The target is the chaperone FimC from Enterobacterales: MIITLQLAIISRIKLYYRPANLALSPDQAAEKLTFRRNGNVLTLSNPTPYYQTVTELNAGKRVLENALVPPLGETSVKLPSDSGSEITYRTINDYGALTPKMTGKTQ

Our starting binder is a nanobody, numbered sequentially along its chain: QVQLVESGGGLVQVGGSLRLSCVVSGSVSRILLIGWYRQAPGKRREMVADIIGESRLNYAGSVKGRFTISRDNAKKTSYLQMNNVKPEDTGVYYCRLLGKRTYWGQGTQVTVSS

Backbone model:
């Protein structure tokens, strides 16, 4: 019983001291982007602490403009009226690598 | 049309210095990223340095402290200052610009000799 209480206390202490800033991989950060459509505007939302450089952004067959989405912020790009419903994209991380092609999550 | 033209490549001795230039021609309304990549024979193209937005600088670990990226907006030119070059720095160096669209230069050869 005493050993069990000590392990529980040690587990909470270890969680308290864990770095809150464990690095997100480029793919993990890129996956956090969300997308909202409103008329001829597509809004990209970035809940991560990293700038996200978005490229190869498509809505169906329509190629959209590249975007730079600030940390914990949003940016918008033009969304032509004939755009498809599926959003796909890639990002460029701080090491210059392209992420795999991803399908956008809607807000 | 936007074109990127690299210059300044050539032969340089180990430990030497070289400055690469990338001139942007045509109209670019907004630059989201401008940077330098390199490709050695048989290897994938890798980032060397870039500027994201107005002033956020990134460097590959292998060149940090030796290479410096800069730009002159009035001349529409990006520079890569290569100091203390090593044989591993040999390759074709490409300029990249991310605006509304993505652009690449044709590349300039850098060869580091011992």
């Amino acid at each position: 019983m005493i050993i069990t209480l000590q392990l529980a206390i040690i587990s909470r202490i270890k969680l308290y001291y864990r770095p809150a800033n464990l690095a997100l991989s480029p793919d993990q950060a890129a996956e956090k982007l969300t997308f909202r459509r409103n008329g001829n505007v597509l809004t990209l939302s970035n809940p991560t602490p990293y700038y996200q450089t978005v490229t190869e952004l498509n809505a169906g067959k329509r190629v959209l403009e590249n975007a730079l989405v600030p940390p914990l912020g949003e940016t918008s790009v033009k969304l032509p009226s004939d755009s498809g419903s599926e959003i796909t994209y890639r990002t460029i991380n701080d090491y210059g690598a392209l992420t795999p092609k991803m399908t956008g999550k809607t807000q | 049309q936007v074109q990127l033209v690299e210059s300044g490549g050539g032969l340089v001795q180990v430990g030497g210095s070289l400055r690469l230039s990338c001139v942007v021609s045509g109209s670019v309304s907004r630059i989201l990223l401008i940077g330098w990549y390199r490709q050695a024979p048989g290897k994938r193209r890798e980032m060397v340095a870039d500027i994201i937005g107005e002033s956020r600088l990134n460097y590959a670990g292998s060149v940090k402290g030796r290479f410096t990226i800069s730009r002159d907006n009035a001349k529409k030119t990006s520079y890569l200052q290569m100091n203390n070059v090593k044989p591993e720095d040999t390759g074709v160096y490409y300029c990249r610009l991310l605006g509304k669209r993505t652009y690449w230069g044709q590349g300039t050869q850098v060869t580091v000799s011992s």

All the structures and binding effects we discuss are predicted by computation, not measured.

The first variant carries two binder mutations, R to L at position 56 and K to N at position 100. In CDR2, R56 rests against target Y51. In CDR3, K100 forms a salt bridge with target E65 and pairs its backbone with that of target N66. Compared with the starting design, our incumbent, the pair produces much looser predicted binding. No reliable pose emerges, and we cannot divide the blame between the mutations.

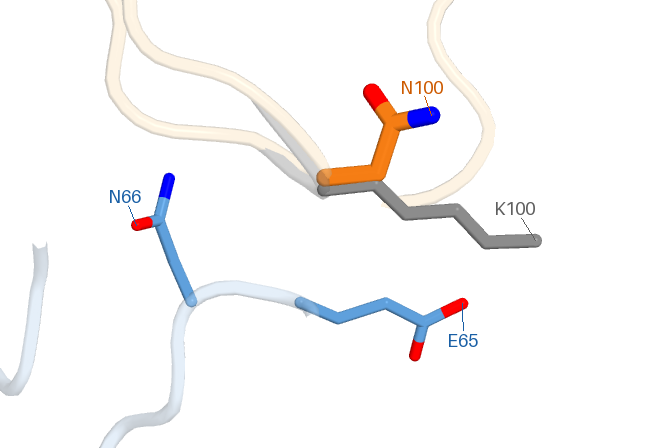
K to N at position 100 is overlaid on the earlier pose, with the old side chain gray, the new one orange, and target E65 and N66 blue. In every panel, a dashed line is a polar contact in that particular model; the discussion ignores those that don't recur across predictions.

Next comes N to Y at position 58, where the CDR2 asparagine lies against target D94. If it is introduced, the predicted verdict for binding is impairment. The tyrosine finds no steady partner, the binder shifts, and its framework residue M47 loses contact with target Y95. The ring may be too bulky for the original arrangement.

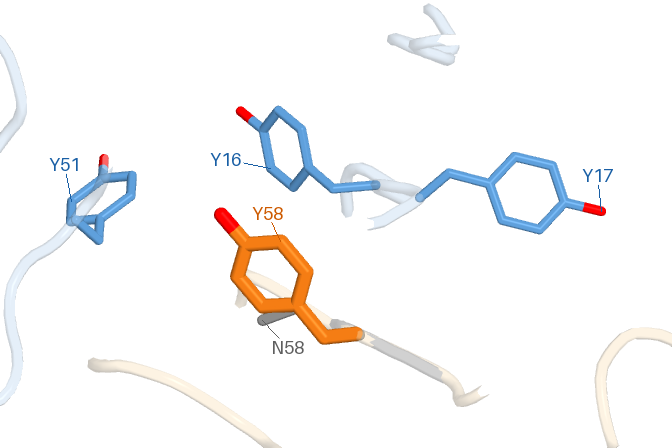
N to Y at position 58 appears with target Y16, Y17 and Y51, the old binder overlaid on the new pose.

Now take K to Q at position 100 alone, replacing the lysine that pairs with target E65. Introduced into the incumbent, it produces a large loss in predicted binding. The binder has no dependable placement. Glutamine is polar but uncharged, so this particular design may lean on the salt bridge.

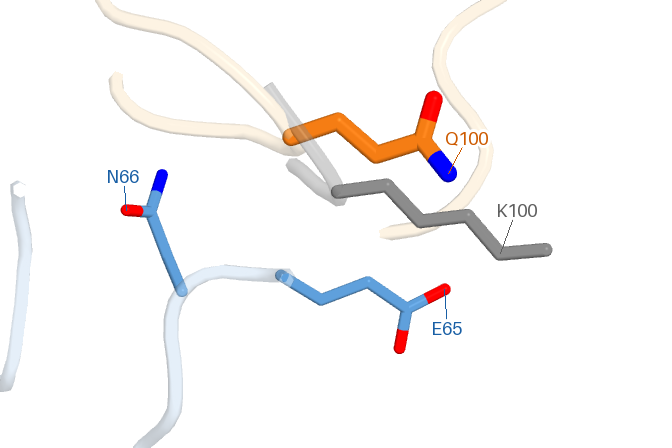
K to Q at position 100 is shown with target E65 and N66.

R to P at position 96 changes a CDR3 arginine that only grazes target I92 and G96. Compared with the incumbent, it produces far looser modelled binding, with the pose unresolved. Proline restricts the backbone and lacks an amide hydrogen, so it may distort the base of the loop as well as removing the arginine's reach.

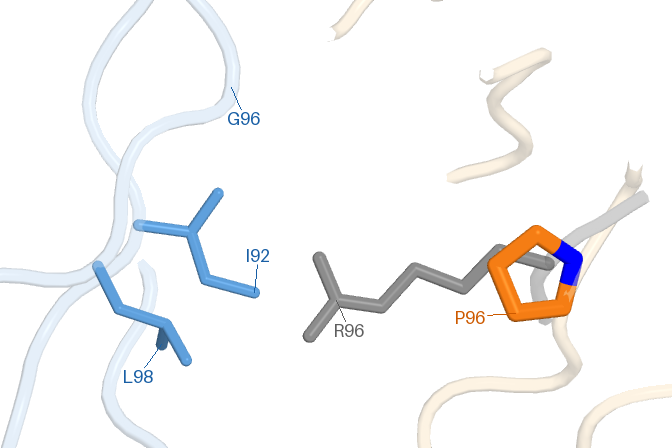
R to P at position 96 is overlaid on the earlier pose, beside target I92, G96 and L98.

Further along CDR3, T to R at position 102 replaces a threonine that hydrogen-bonds to target N66. If we introduce it, the computed verdict is severe impairment. No trustworthy pose remains. A long, charged side chain probably cannot reproduce the close-range bond of a small hydroxyl-bearing one.

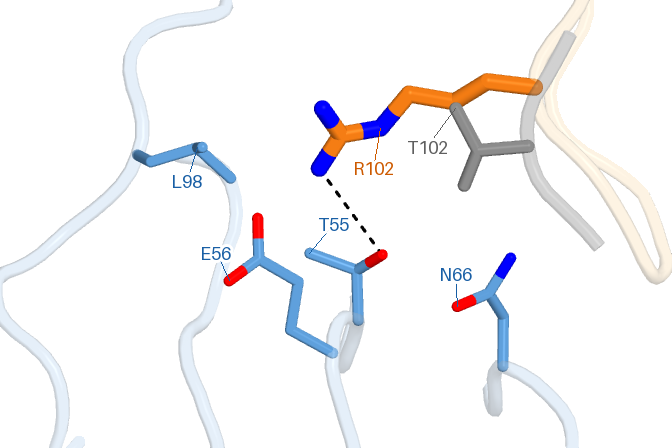
T to R at position 102 is shown with target T55, E56, N66 and L98.

L to I at position 98 alters a CDR3 leucine that sits against target N66 and I92. Introduced into the incumbent, it produces a gain in predicted binding, and this variant becomes the incumbent. Isoleucine keeps those partners and adds target T53 and T55, although binder N58 eases away from target D94. Branching closer to the backbone apparently fits the same hydrophobic bulk more snugly against the target's strands.

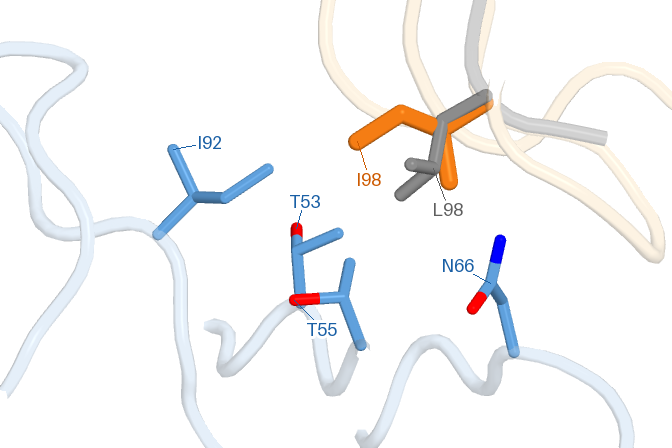
L to I at position 98 is shown with target T53, T55, N66 and I92.

In CDR1, we have L to R at position 33, where the leucine now touches target T53. Compared with the incumbent, the mutation produces much looser predicted binding. The complex takes no definite shape, so contacts offer no explanation. Perhaps this version of the binder cannot seat the arginine where its charged end finds partners.

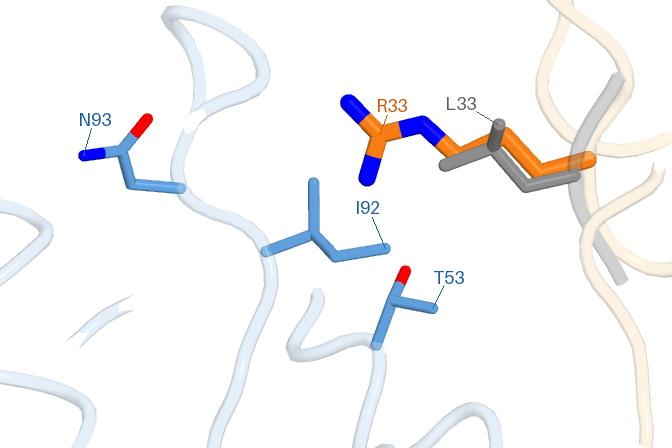
L to R at position 33 is overlaid on the earlier pose, beside target T53, I92 and N93.

Next door, L to R at position 32 replaces a leucine nestled against target N66, A67 and L68. If it is introduced, the predicted verdict is a steep decline in binding, with no credible pose. The likely cost is pushing a charge onto a partly hydrophobic patch that leucine covers well.

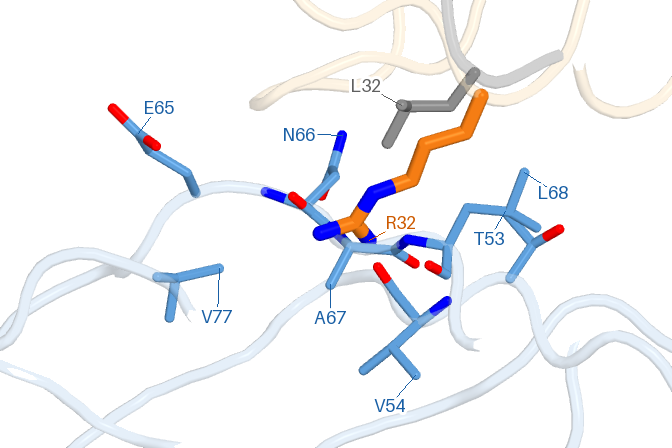
L to R at position 32 is overlaid on the earlier pose, with target residues including N66, A67 and L68.

Also in CDR1, R to Y at position 30 changes an arginine that just brushes target N66. Introduced into the incumbent, it produces a large loss in computed binding, and the binder's placement becomes uncertain. So faint an original contact does not explain so large an effect.

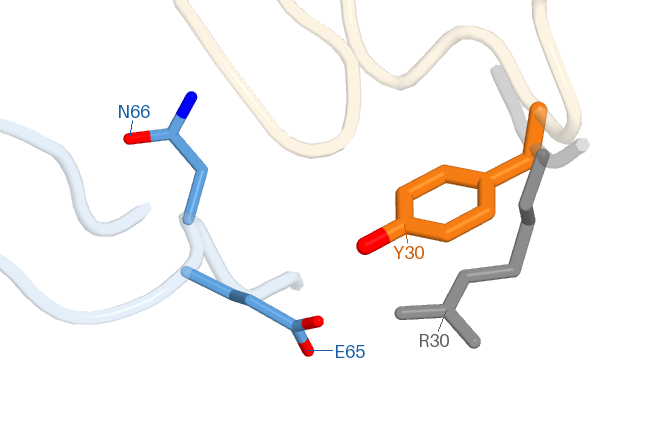
R to Y at position 30 is shown with target E65 and N66.

The next variant combines N to Y at position 58 with R to L at position 96. In the incumbent, N58 hardly reaches target D94, while R96 lies against target I92 and hydrogen-bonds to the backbone of target G96. Together, the mutations produce far looser predicted binding.

The binder shifts, and L96 has no steady partner. Binder Y58 and R56 hydrogen-bond to target Y51, and binder R30 forms a salt bridge with target E65. But in the framework, Y37 loses its bond to target G96, and M47 leaves target Y95 and G96. The new polar contacts seem a poor trade for the hold on that target loop.

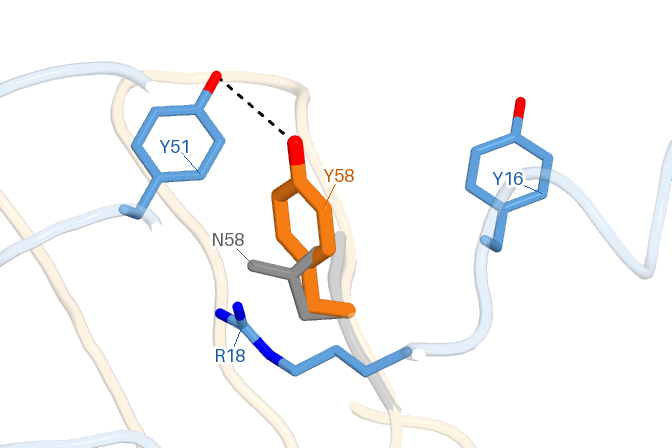
N to Y at position 58 appears with target Y16, R18 and Y51, the old binder overlaid on the new pose.

K to F at position 100 replaces the lysine that pairs with target E65 and now also sits near the like charge of target K78. If it is introduced, the modelled verdict is weaker binding. Phenylalanine still touches E65 and keeps the backbone bond to target N66, but the salt bridge is gone. In this incumbent, that loss seems to outweigh any relief from repulsion.

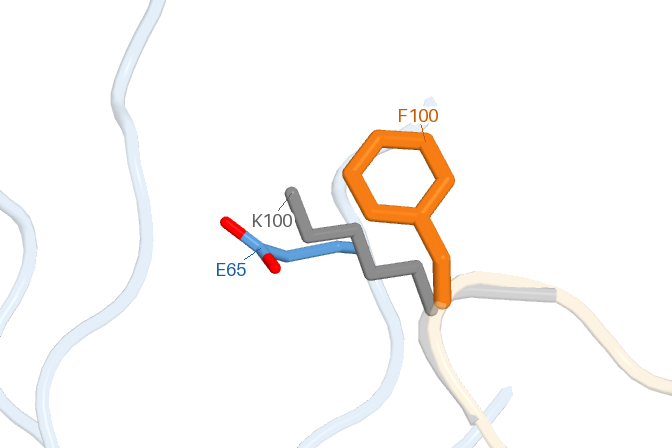
K to F at position 100 appears with target E65, the old binder overlaid on the new pose.

Now N to Y at position 58 comes with R to F at position 96, changing the residue that skims target D94 and the one that engages target I92 and G96. Introduced into the incumbent, the pair produces a large loss in predicted binding. No convincing pose results. Phenylalanine cannot supply arginine's side-chain hydrogen bonds, but the tyrosine was already unfavorable alone, so both may contribute.

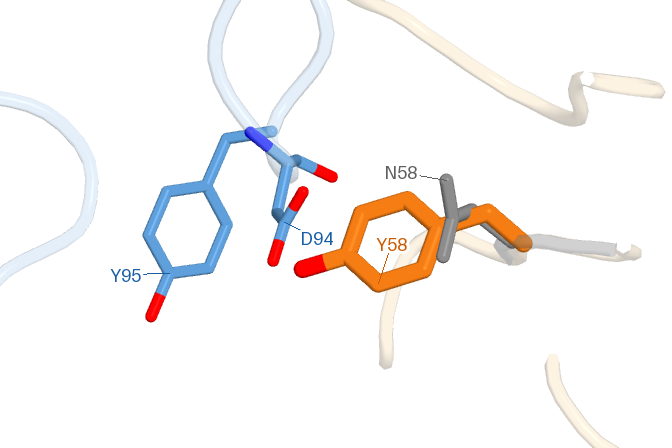
N to Y at position 58 is overlaid on the earlier pose, beside target D94 and Y95.

R to L at position 30 returns us to the arginine at the fringe of target N66. Compared with the incumbent, it produces much looser computed binding and no settled pose. With both tyrosine and leucine faring badly, arginine may matter through its charge or the shape of CDR1, though the contacts cannot tell us.

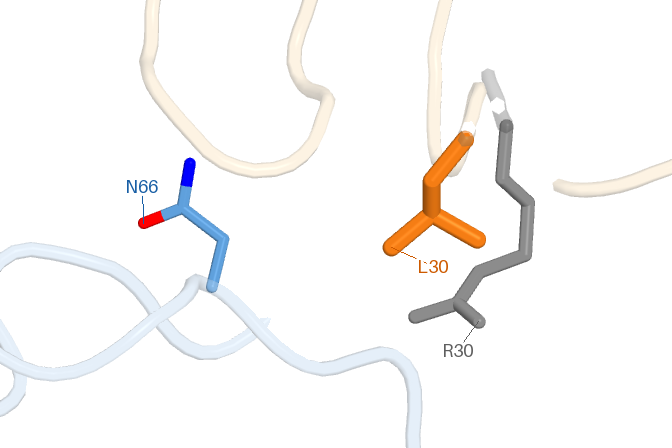
R to L at position 30 is overlaid on the earlier pose, beside target N66.

T to G at position 102 removes the side chain that bonds to target N66. If it is introduced, the predicted verdict is heavy impairment, and the pose is indeterminate. Since both a larger and a smaller residue do poorly, threonine's hydroxyl and compact shape probably matter. Glycine may also make the loop floppier.

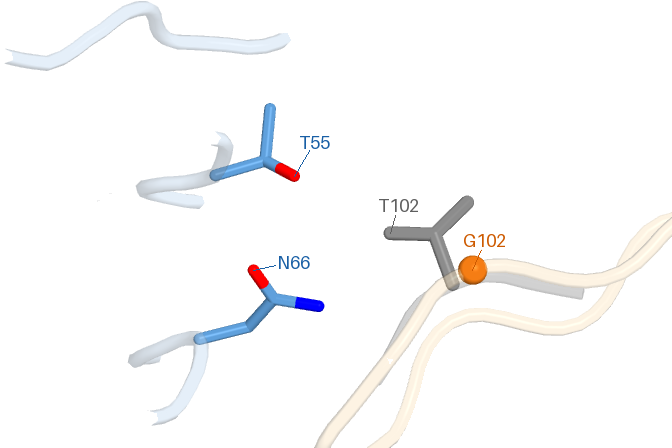
T to G at position 102 is shown with target T55 and N66.

K to H at position 100 again replaces the lysine beside target E65, N66 and K78. Introduced into the incumbent, it produces a large loss in modelled binding, leaving no reliable pose. Histidine is shorter and mostly neutral, so it probably gives up the salt bridge, but that does not explain why it fares worse than phenylalanine.

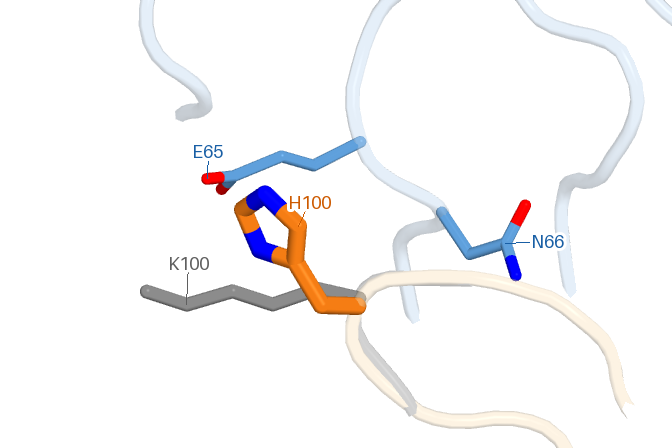
K to H at position 100 is overlaid on the earlier pose, beside target E65 and N66.

Consider R to K at position 56 together with G to A at position 99. Binder R56 rests on target Y51, and the backbone of G99, in CDR3, hydrogen-bonds to target N66. Compared with the incumbent, the pair produces tighter predicted binding, and both mutations are carried forward. The new residues make the same contacts as the old, leaving the gain unexplained. Alanine may stiffen the loop, or lysine may fit better, but neither is tested alone.

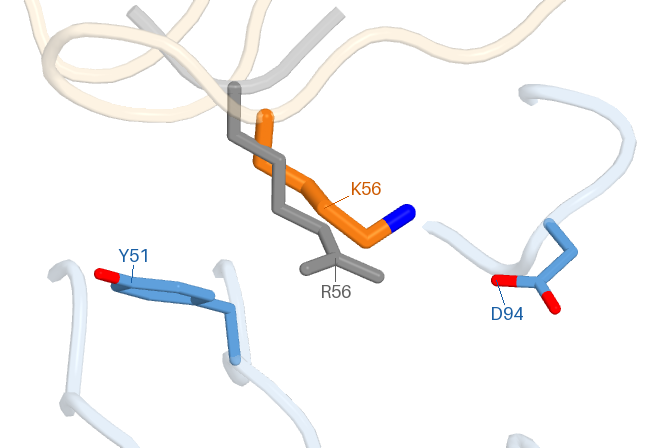
R to K at position 56 is shown with target Y51 and D94.

We revisit L to R at position 33, with the leucine still against target T53. If it is introduced now, the predicted verdict is improvement, and we have a new incumbent. Arginine lies along target T53 and I92, hydrogen-bonding to T53 and to the backbone of I92 and N93. Binder K56 gains a salt bridge with target D94, while binder R96 loses its bond to target G96.

Arginine seems to suit this spot because its stem packs while its tip donates hydrogen bonds. Only positions 56 and 99 have changed since its earlier failure, so one or both presumably help it settle.

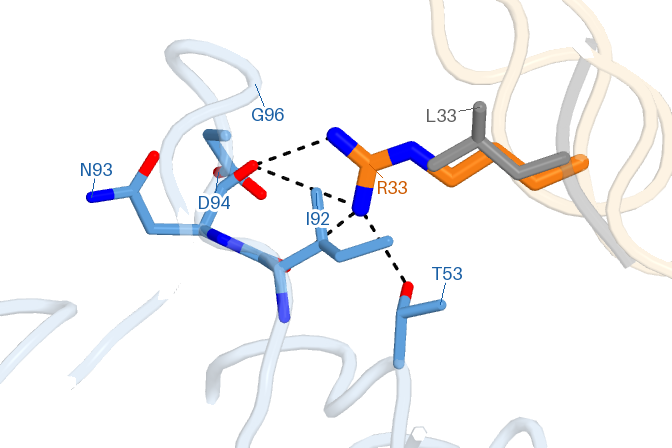
L to R at position 33 is shown with target T53, I92, N93, D94 and G96.

K to N at position 100 now comes alone, replacing the lysine that still bridges to target E65 near target K78. Introduced into the incumbent, it produces essentially no net change in predicted binding, so the incumbent keeps its lysine. Asparagine still touches E65 and keeps the backbone bond to target N66, shedding both the salt bridge and the nearby repulsion. Those effects may offset each other, and an interface reinforced elsewhere may depend less on this charge.

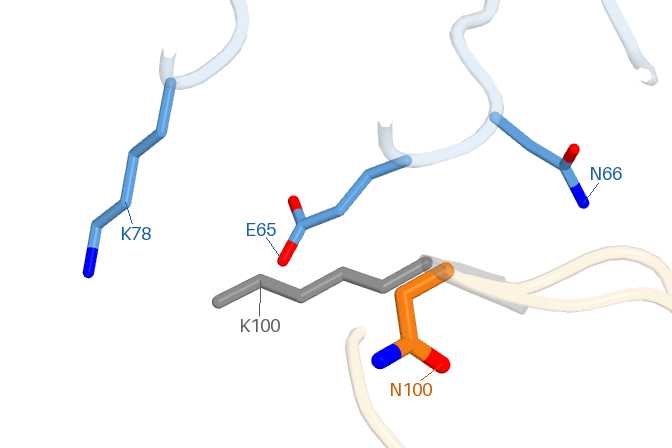
K to N at position 100 is shown with target E65, N66 and K78.

The best design overall carries L to R at position 33, R to K at position 56, L to I at position 98 and G to A at position 99. It has a confidently modelled interface and is predicted to bind far better than the start. Here is its sequence: QVQLVESGGGLVQVGGSLRLSCVVSGSVSRILRIGWYRQAPGKRREMVADIIGESKLNYAGSVKGRFTISRDNAKKTSYLQMNNVKPEDTGVYYCRLIAKRTYWGQGTQVTVSS

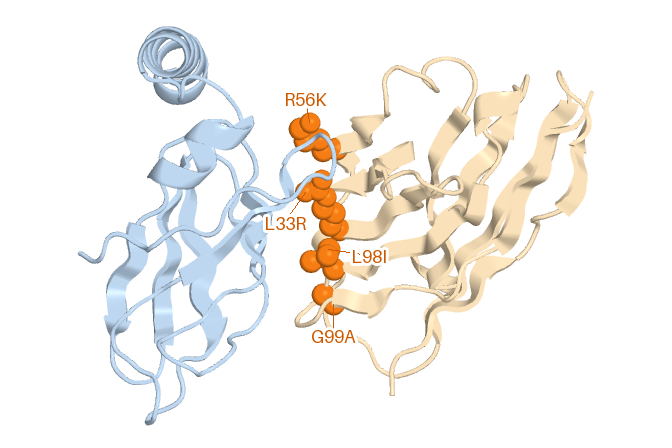
The whole final complex shows the target in pale blue and the binder in pale orange, with side chains that differ from the start as orange spheres.

So what does FimC want from a binder? Around target N66, the predictions favor backbone hydrogen bonds from binder positions 99 and 100, a threonine at 102, and aliphatic packing from leucine at 32 and isoleucine at 98. Along target I92 to G96, they favor keeping the framework's Y37 and M47 engaged, with arginine at binder position 96. Binder I52 covers target Y51 and L68, and K56 reaches target Y51 and D94. Arginine at 33 adds bonds to the target's backbone, but is favored only in the design that already has K56 and A99.

The predictions argue against arginine at binder position 32, tyrosine at 58, and the replacements tried for R30, R96 and T102. Lysine is the safest choice at 100, although asparagine is tolerated in the final design. Above all, they favor judging each side chain in the company of the others, since the same mutation can hurt one design and help a close relative.